# Shaping a nanobody against a bacterial cyclodehydratase domain protein

The target is a bacteriocin biosynthesis cyclodehydratase domain protein from Bacillaceae, possibly represented here by a single domain. Its site combines helices bearing hydrophobic, polar and charged side chains with a loop region rich in lysine and arginine.

Target sequence: MKIQLFEIGEFANRIGDMISKELEPDRVKVENNSLEKLPVRHDADLYMVISEHLCVDLCKYIDNISRNYKKYFLPIVMDHPYLTVGPFVQYSQGACYHCYYGRFMQHNPAPHVTRALEKHYRECIGKGPKGYHPLDAAIVSNWLIYSVKNSFNHFQGKLWRMNLVSRESVTSKVIGIHGCKRCGSKKDEKTRSYFALLNRLIGSYQEGEEYCESIK

Starting nanobody: QVQLVESGGGLVQAGGSLRLSCAASGRPIILYAMGWFRQAPGKERESVAAINLLGDTTHYADSVKGRFTISRDNSKNTVYLQMNSLKPEDTAVYYCAATDEVDSTKVEDYEYWGQGTQVTVSS

Backbone model:
């Protein structure tokens, strides 16, 4: 599997270093908001974004590219005190990153804080909090190696979120938004409710709980 | 929210040329597929041209094929419509629009719209 990895900040650089021998990614350091100048490879099978801070525009852009080229996408974003691994996105398979972000914002208890951080980091890429625990980088690196080697078809729409302070974590699956412009045009989306799923993604949940419903 | 502002419209003689510009602000246009639409008085708004997210696929209405060219300059956050060999039937208000779809020519898929710019082609 050919991987292209977009890295924002030291946390991402460390993970890139730790996975390089096993996964051999094509690594790109993202240092400014000129996304159109990123050297995107059309021959990649998986696009990954790893970031020390919120980077919604980059994740939306790479999600768009992955769908256009019919590829996989995996975002890994630190938004202190949370680290989110996923959603695992396969083109034409259920929810996309835009669906995840929409659901995340619908159930976000502090959406104005999130929007302010997004605006800040659009201007200040790579200027996030510099502290990270080496254990967190090691956990993510090992989990990436496992996930890539065990195929994404088991992980479609799944994500893992951990509170970096309490060490509580949850896993969940993102259900597509009815009428999503990126991945939706399905007739059966009109009656779905995703409130319970996204509520689990925002809050602290016990590991292993799922509210996921399969959407064709 | 992306905001779109058209410019470059005006009065031109039949056979002439105009270049419309659509300046975007608030969000980068690389997040959207972009399109130009037009509406003549008393008519429905219709698709003129569309360009996908990456700029590698374009679509044109049959009535403008070979005369109009859509392009995007992501570094300037701007979309263009080069209009050549203009005809009086091209007279309309021209709108720039953006969609979250990867690629679309359908007016109902476009969520973000500019205010429009008048193009008048005299005989």
């Amino acid at each position: 599997m050919k991987i292209q990895l977009f890295e924002i900040g030291e946390f991402a650089n460390r993970i890139g270093d730790m996975i390089s021998k096993e996964l051999e990614p094509d690594r790109v350091k993202v240092e400014n908001n000129s996304l159109e100048k990123l050297p995107v490879r059309h021959d990649a099978d998986l696009y990954m974004v790893i970031s020390e801070h919120l980077c919604v525009d980059l994740c939306k852009y790479i999600d768009n590219i992955s769908r256009n080229y019919k590829k996989y996408f995996l975002p890994i974003v630190m938004d202190h005190p949370y680290l989110t691994v996923g959603p695992f996105v396969q083109y034409s398979q259920g929810a996309c990153y835009h669906c995840y972000y929409g659901r995340f914002m619908q159930h976000n208890p502090a959406p104005h804080v999130t929007r302010a951080l997004e605006k800040h980091y659009r201007e200040c890429i790579g200027k996030g909090p510099k502290g990270y625990h080496p254990l967190d980088a090691a956990i993510v690196s090992n989990w990436l190696i496992y996930s890539v080697k065990n195929s994404f078809n088991h992980f479609q729409g799944k994500l893992w979120r951990m509170n970096l302070v309490s060490r509580e974590s949850v896993t969940s699956k993102v259900i597509g938004i009815h009428g999503c412009k990126r991945c939706g045009s399905k007739k059966d989306e009109k009656t779905r409710s995703y409130f319970a799923l996204l509520n689990r993604l925002i809050g602290s949940y016990q590991e292993g709980e799922e509210y996921c419903e399969s959407i064709k | 929210q992306v905001q779109l502002v058209e410019s470059g419209g005006g009065l031109v003689q039949a056979g002439g040329s105009l270049r419309l510009s659509c300046a975007a602000s608030g969000r980068p246009i690389i997040l959207y597929a972009m399109g130009w639409f037009r509406q003549a008085p008393g008519k429905e708004r219709e698709s003129v041209a569309a360009i996908n997210l990456l700029g590698d696929t374009t679509h044109y209405a049959d009535s403008v094929k070979g005369r109009f060219t859509i392009s995007r300059d992501n570094s300037k956050n701007t979309v263009y419509l080069q209009m050549n060999s203009l005809k009086p039937e091209d007279t309309a208000v021209y709108y720039c629009a953006a969609t979250d779809e990867v690629d679309s020519t359908k007016v109902e898929d476009y969520e973000y719209w500019g205010q429009g710019t008048q193009v008048t082609v005299s005989s």

All structures and binding effects here are computed, and only experiments could confirm them. Numbering runs sequentially along each chain, without an antibody scheme. Each round makes replacements in the incumbent, the best binder so far, and is judged against it.

## Round 1: E101R

Problem: Binder E101, in CDR3, rests against target K181. What happens when its charge is reversed?

Solution: Predicted binding is reduced, and E101 stays. The variant cannot be placed reliably, but repulsion between arginine and the basic loop is a plausible cause.

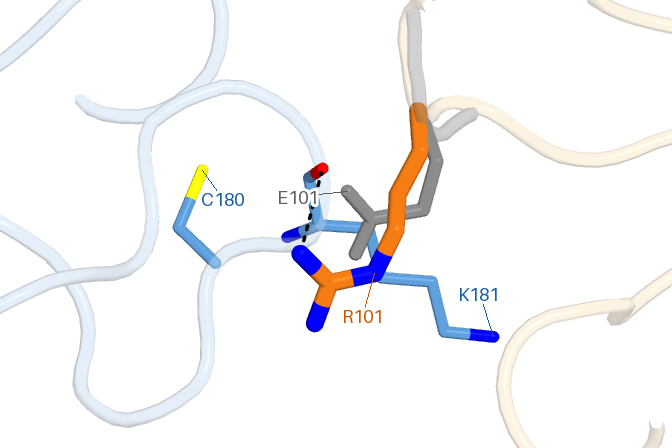
E101R beside target C180 and K181, with the old side chain gray, the new one orange and target residues blue. Here and below, any dashes link polar atoms that lie close in one sampled model; the discussion ignores those that don't recur across predictions.

## Round 2: L31Q

Problem: Binder L31, in CDR1, nestles against D57, K60 and Y61 on a target helix. How does polar glutamine fare there?

Solution: The variant is a poorer predicted binder and is dropped. Its pose is uncertain; glutamine probably suits the aromatic ring and lysine's hydrocarbon stem less well than leucine does.

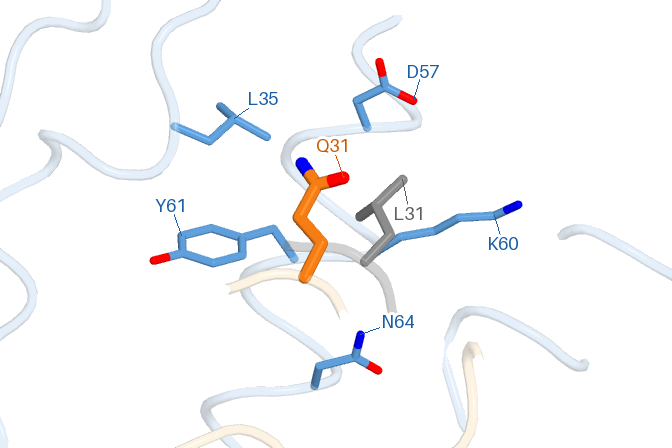
L31Q among target L35, D57, K60, Y61 and N64.

## Round 3: K106Y

Problem: Binder K106, in CDR3, makes no lasting contact with the target. Does a tyrosine there matter?

Solution: Predicted binding is improved, and K106Y enters the incumbent. Tyrosine has no consistent partner either, so contacts do not explain the gain. Shedding positive charge may help CDR3 approach the basic loop.

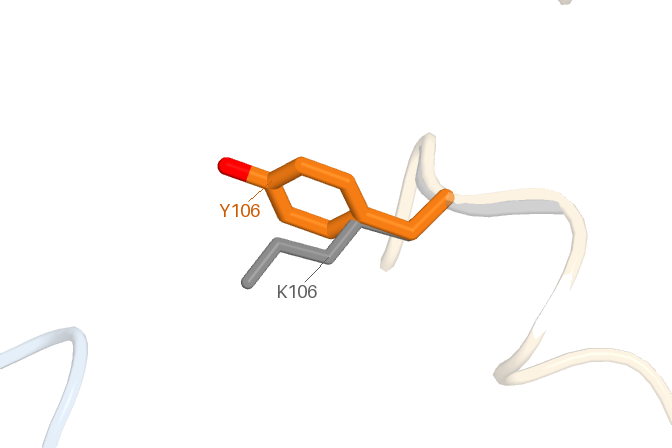
K106Y, with no target residue near enough to draw.

## Round 4: D103K

Problem: Binder D103, also in CDR3, lacks a regular target partner. What does lysine do in its place?

Solution: It reduces predicted binding, so D103 remains. Lysine likewise forms no stable contact, leaving longer-range repulsion from the basic loop as one possible reason.

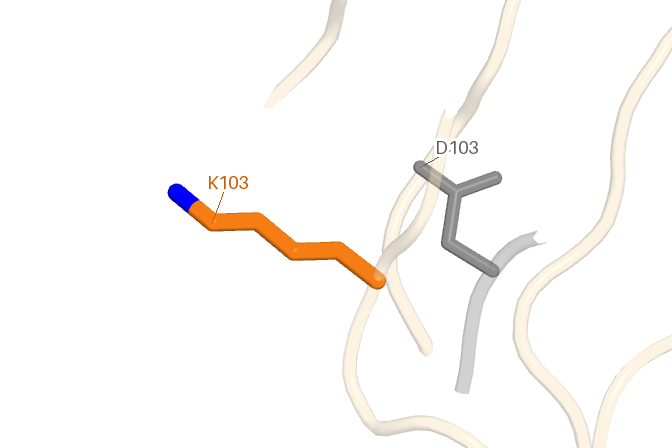
D103K, with no target residue within drawing range.

## Round 5: L31Y

Problem: Binder L31 lies against target D57, K60 and Y61, and now has a backbone hydrogen bond to target R182. What follows from an aromatic replacement?

Solution: Predicted binding is greatly reduced, and leucine stays. No dependable pose emerges. Taken with glutamine, tyrosine suggests that this spot prefers a moderately sized, nonpolar side chain.

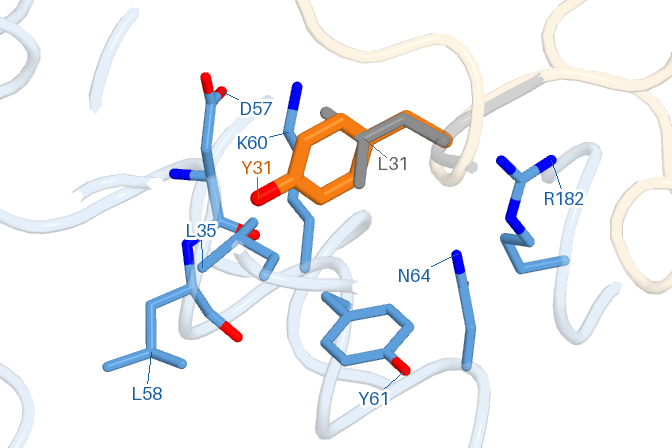
L31Y with nearby target residues including D57, K60, Y61 and R182.

## Round 6: L31E, E101L and D109G

Problem: Binder L31 contacts target D57, K60, Y61 and R182. In CDR3, E101 leans on target K181 and D109 grazes it. How do glutamate, leucine and glycine fare in these respective places?

Solution: This is a much poorer predicted binder, and it is set aside. Its placement is unresolved. Burying a negative charge beside target D57 could be costly, though the three effects cannot be separated.

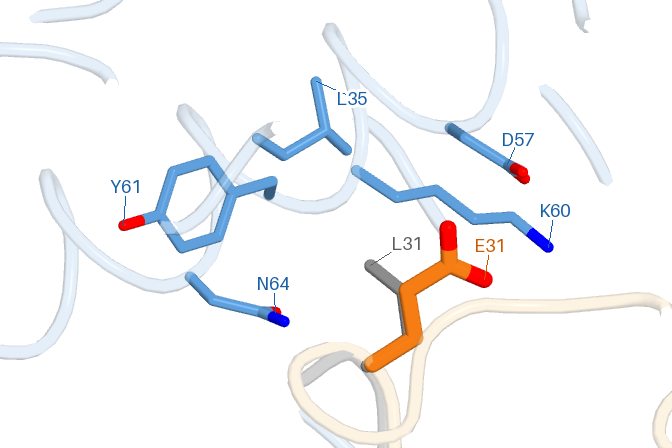
L31E among target L35, D57, K60, Y61 and N64.

## Round 7: L31R, E101K and D103E

Problem: Binder L31 sits on the target helix around K60, E101 meets target K181, and D103 has no fixed partner. What if the first two turn basic and the third lengthens?

Solution: Predicted binding is sharply reduced, so the incumbent stands. With no trustworthy pose, the cause is conjecture: the new positive charges may repel target K60 and K181.

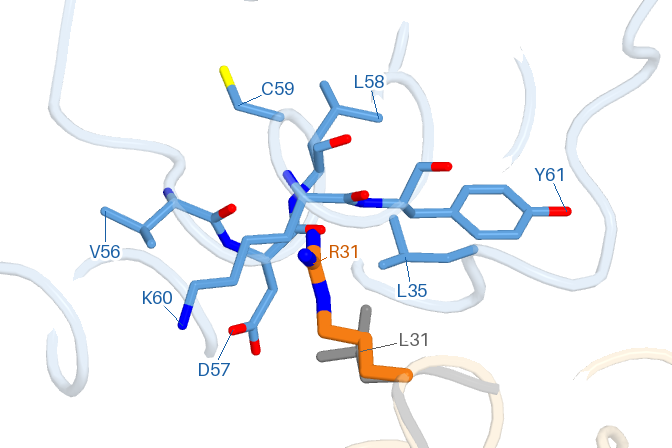
L31R with target residues including L35, D57, K60 and Y61.

## Round 8: D100Y

Problem: Binder D100, in CDR3, touches target K181 and has a backbone hydrogen bond to target R182. How does tyrosine compare?

Solution: It gives a far poorer predicted binder, and D100 is retained. The complex has no well-defined arrangement. A small acid probably fits this basic loop in a way that a bulky, neutral ring cannot.

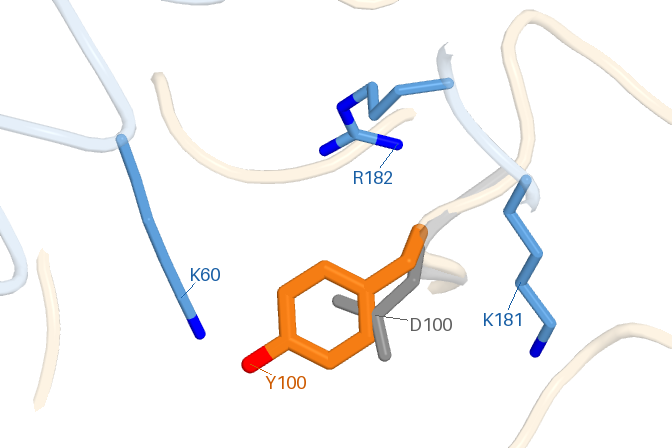
D100Y beside target K60, K181 and R182.

## Round 9: E101M

Problem: Binder E101 still lies against target K181. What is the effect of uncharged, flexible methionine?

Solution: Predicted binding is essentially unchanged, and the incumbent keeps E101. Methionine also rests on target K181. In this pose, negative charge seems dispensable at this position, although round 1 suggests that positive charge is unwelcome.

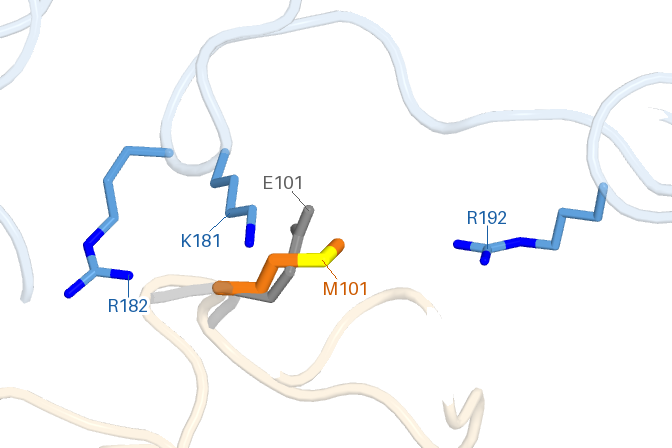
E101M beside target K181, R182 and R192.

## Round 10: L54F, D100K and D109N

Problem: Binder L54, in CDR2, touches target N68, while D100 engages target K181 and R182, and D109 skims target K181. What comes of enlarging the leucine and replacing both acids?

Solution: Predicted binding is strongly reduced, and none of the replacements is kept. The pose is unreliable. Charge reversal at binder position 100 is a reasonable suspect given round 8, but it is not tested alone.

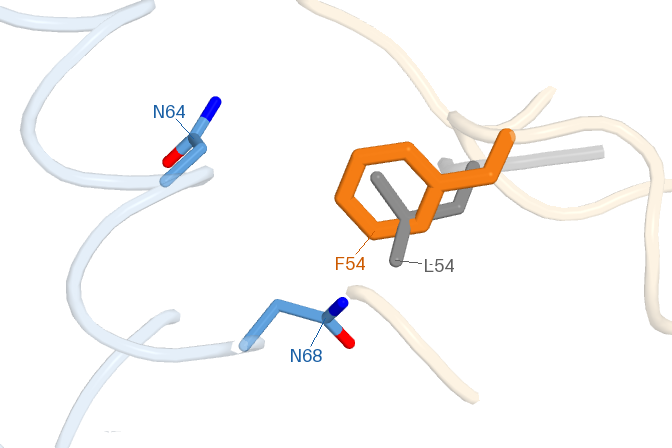
L54F beside target N64 and N68.

## Round 11: R27S, I30P and T99Y

Problem: In CDR1, binder R27 forms a salt bridge with target D57, close to the target's positive K60 and R122, and binder I30 covers target L35, E36 and Y61. CDR3's T99 has no persistent contact. How do serine, proline and tyrosine perform?

Solution: The result is a poorer predicted binder, which is discarded. No clear docking position emerges. Losing the salt bridge or constraining CDR1 with proline might contribute, as might the added tyrosine.

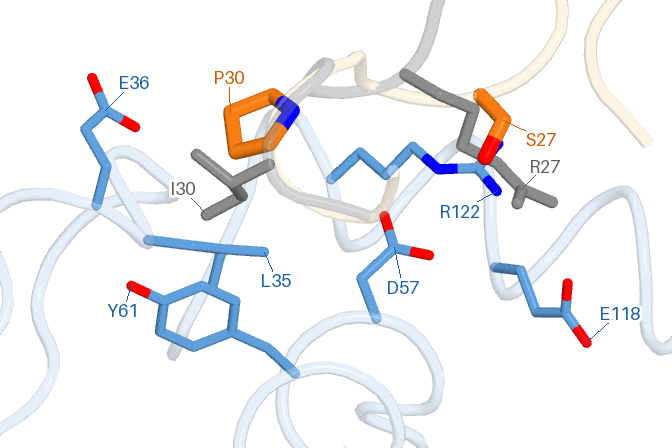
I30P and R27S with target L35, E36, D57, Y61, E118 and R122.

## Round 12: R27N, D100R and D109E

Problem: Binder R27 pairs with target D57, D100 meets target K181 and R182, and D109 brushes target K181. What happens with an amide, an arginine and a longer acid, respectively?

Solution: A large reduction in predicted binding leaves the incumbent in place. The variant's contacts are uncertain, but it probably sacrifices favorable charge pairing at both helix and loop.

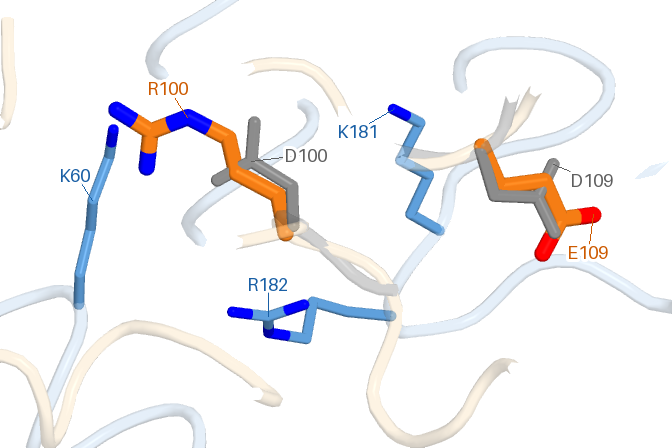
D100R and D109E near target K60, K181 and R182.

## Round 13: L53F

Problem: Binder L53, in CDR2, rests on target N64. What does the larger, flat side chain of phenylalanine do here?

Solution: Predicted binding is greatly improved, and L53F joins K106Y in the incumbent. The ring spreads across target Y61, N64, I65 and N68, probably covering successive helical turns more fully than leucine can.

The interface also shifts elsewhere. Binder E101 gains a salt bridge with target R67, and binder V102 settles against target N64. Meanwhile, binder L31 loses its backbone hydrogen bond to target R182, and binder L54 leaves target N68.

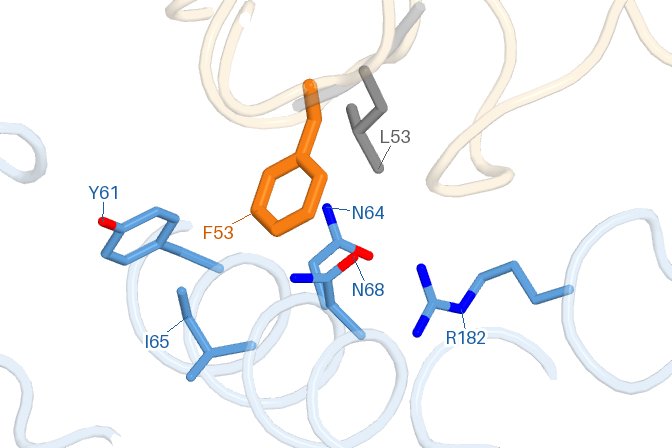
L53F with target Y61, N64, I65, N68 and R182.

## Round 14: I30V, L31R and D100S

Problem: Binder I30 touches target L35, E36 and Y61. Binder L31 lies on target D57, K60 and Y61, with a backbone hydrogen bond to N64, and binder D100 engages target H98 and R182. How do valine, arginine and serine compare?

Solution: They make a much poorer predicted binder and are not adopted. No convincing pose is found. Disturbed hydrophobic packing in CDR1 would fit earlier rounds, though losing the acid may also matter.

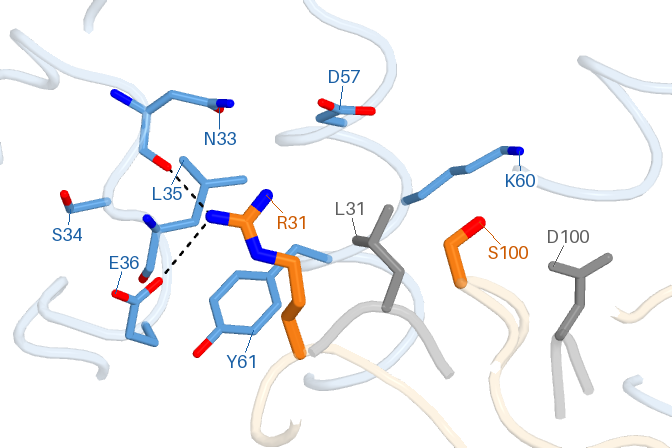
L31R and D100S, with target residues including L35, E36, D57, K60 and Y61.

## Round 15: R27Q, E101Y and V102S

Problem: Binder R27 and E101 form salt bridges with target D57 and R67, respectively, and binder V102 sits against target N64 and R67. What if all three become neutral and polar?

Solution: Predicted binding is reduced, so the incumbent continues. Glutamine only grazes target D57 and R122, tyrosine rests on target K181 without the R67 bridge, and serine finds no lasting partner. Binder D100 gains contact with target K181, apparently too little to offset the combined losses.

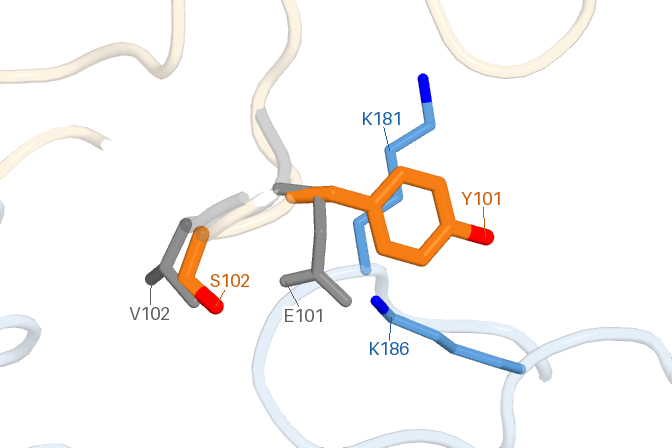
E101Y and V102S with target K181 and K186.

## Round 16: P28L, D100S and V102T

Problem: Binder P28, in CDR1, touches target D57; D100 contacts target H98 and R182; and V102 meets target N64 and R67. What do leucine, serine and threonine bring?

Solution: The variant is a poorer predicted binder and is left behind. Leucine just reaches target N33 and L35, serine skims target N64, H98 and R182, and threonine keeps only target N64. The salt bridges of binder R27 and E101 disappear, as does binder I30's contact with target E36, suggesting that the replacements together loosen both CDRs.

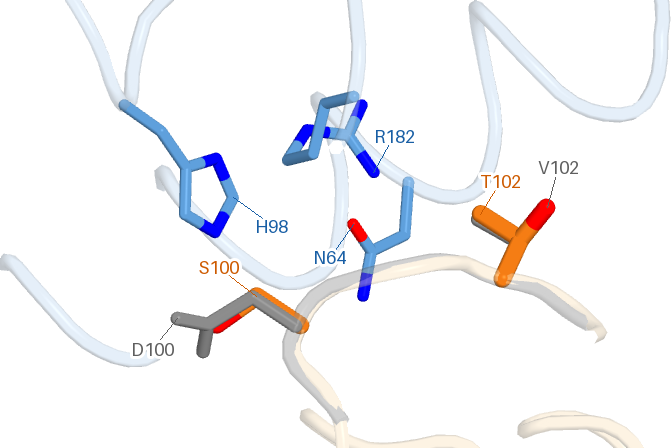
D100S and V102T with target N64, H98 and R182.

## Round 17: P28R

Problem: Binder P28 lies against target D57. What happens with arginine beside this acidic residue?

Solution: Predicted binding is about the same, and proline stays. Arginine forms a salt bridge with target E36 instead of touching D57. The new attraction may merely balance the lost packing and rigidity.

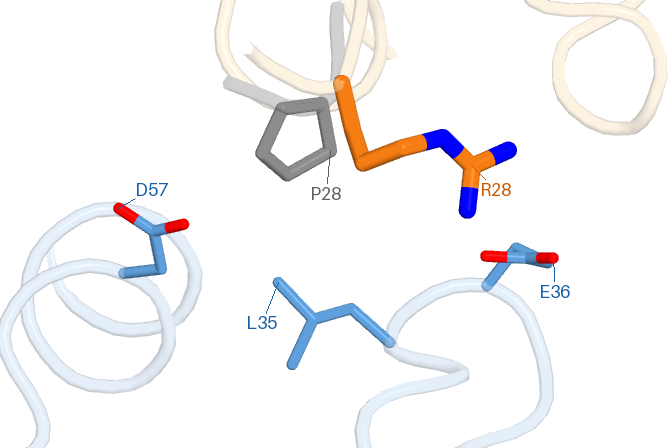
P28R beside target L35, E36 and D57.

## Round 18: A33G, D56E and T57R

Problem: Binder A33 in CDR1, and D56 and T57 in CDR2, have no sustained target contacts. What follows from shrinking the first and lengthening the others?

Solution: This is a better predicted binder, and all three replacements are kept. Binder E56 hydrogen-bonds to target N68 and Y69 and lies against the latter, while binder R57 hydrogen-bonds to target N68. Glycine has no regular partner, and binder P28 loses its contact with target D57. Longer polar side chains plausibly help CDR2 reach the helix, but no single replacement can take the credit.

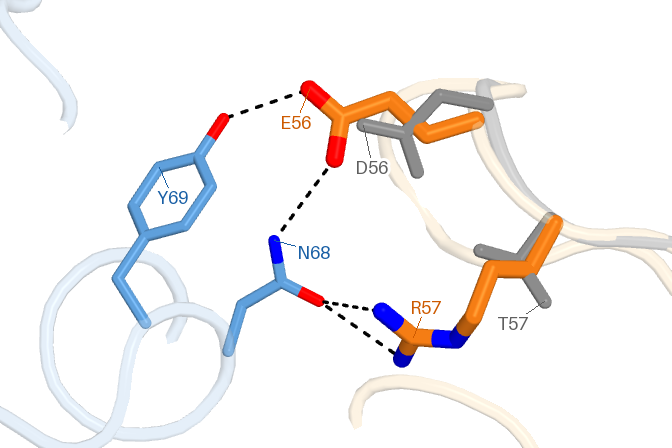
D56E and T57R beside target N68 and Y69.

## The design with A33G, L53F, D56E, T57R and K106Y

The round 18 design is the best overall, a far better predicted binder than the start, with a confidently modelled interface.

Final nanobody: QVQLVESGGGLVQAGGSLRLSCAASGRPIILYGMGWFRQAPGKERESVAAINFLGERTHYADSVKGRFTISRDNSKNTVYLQMNSLKPEDTAVYYCAATDEVDSTYVEDYEYWGQGTQVTVSS

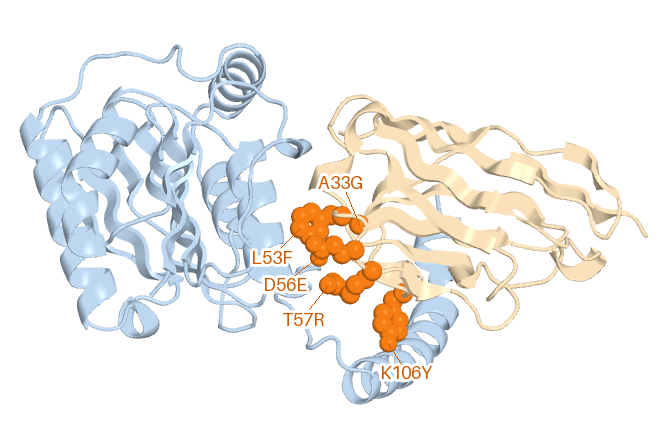
The whole final complex, with the target pale blue, the binder pale orange and side chains that differ from the start as orange spheres.

## What this target wants from a binder

The predictions favor a hydrophobic center on the target's helices. Binder I30 and L31 gather around target Y61, and aromatic F53 extends along target N64, I65 and N68, supported by binder L54. Every variant lacking leucine at position 31 fares worse.

Around that center, the models favor long polar side chains. Binder R27 pairs with target D57 and E118. Binder E56 and R57, together with N52, hydrogen-bond to target N68, and E56 also reaches target Y69.

For CDR3, the predictions favor acids facing the target's basic residues. In the final model, binder D100 meets target H98 and R182, and binder E101 bridges to target R67 and K187. Binder E108 and D109 pair with target R192, the latter also with target K187. Binder V102 adds nonpolar packing against target N64 and R67, while binder Y106 now hydrogen-bonds to target E189 and rests on target R192.

The computed results argue against adding positive charge to CDR3, placing polar or bulky residues at binder position 31, or giving up the small acid at position 100. They also favor keeping binder R27, I30 and V102, although that evidence comes only from combined replacements.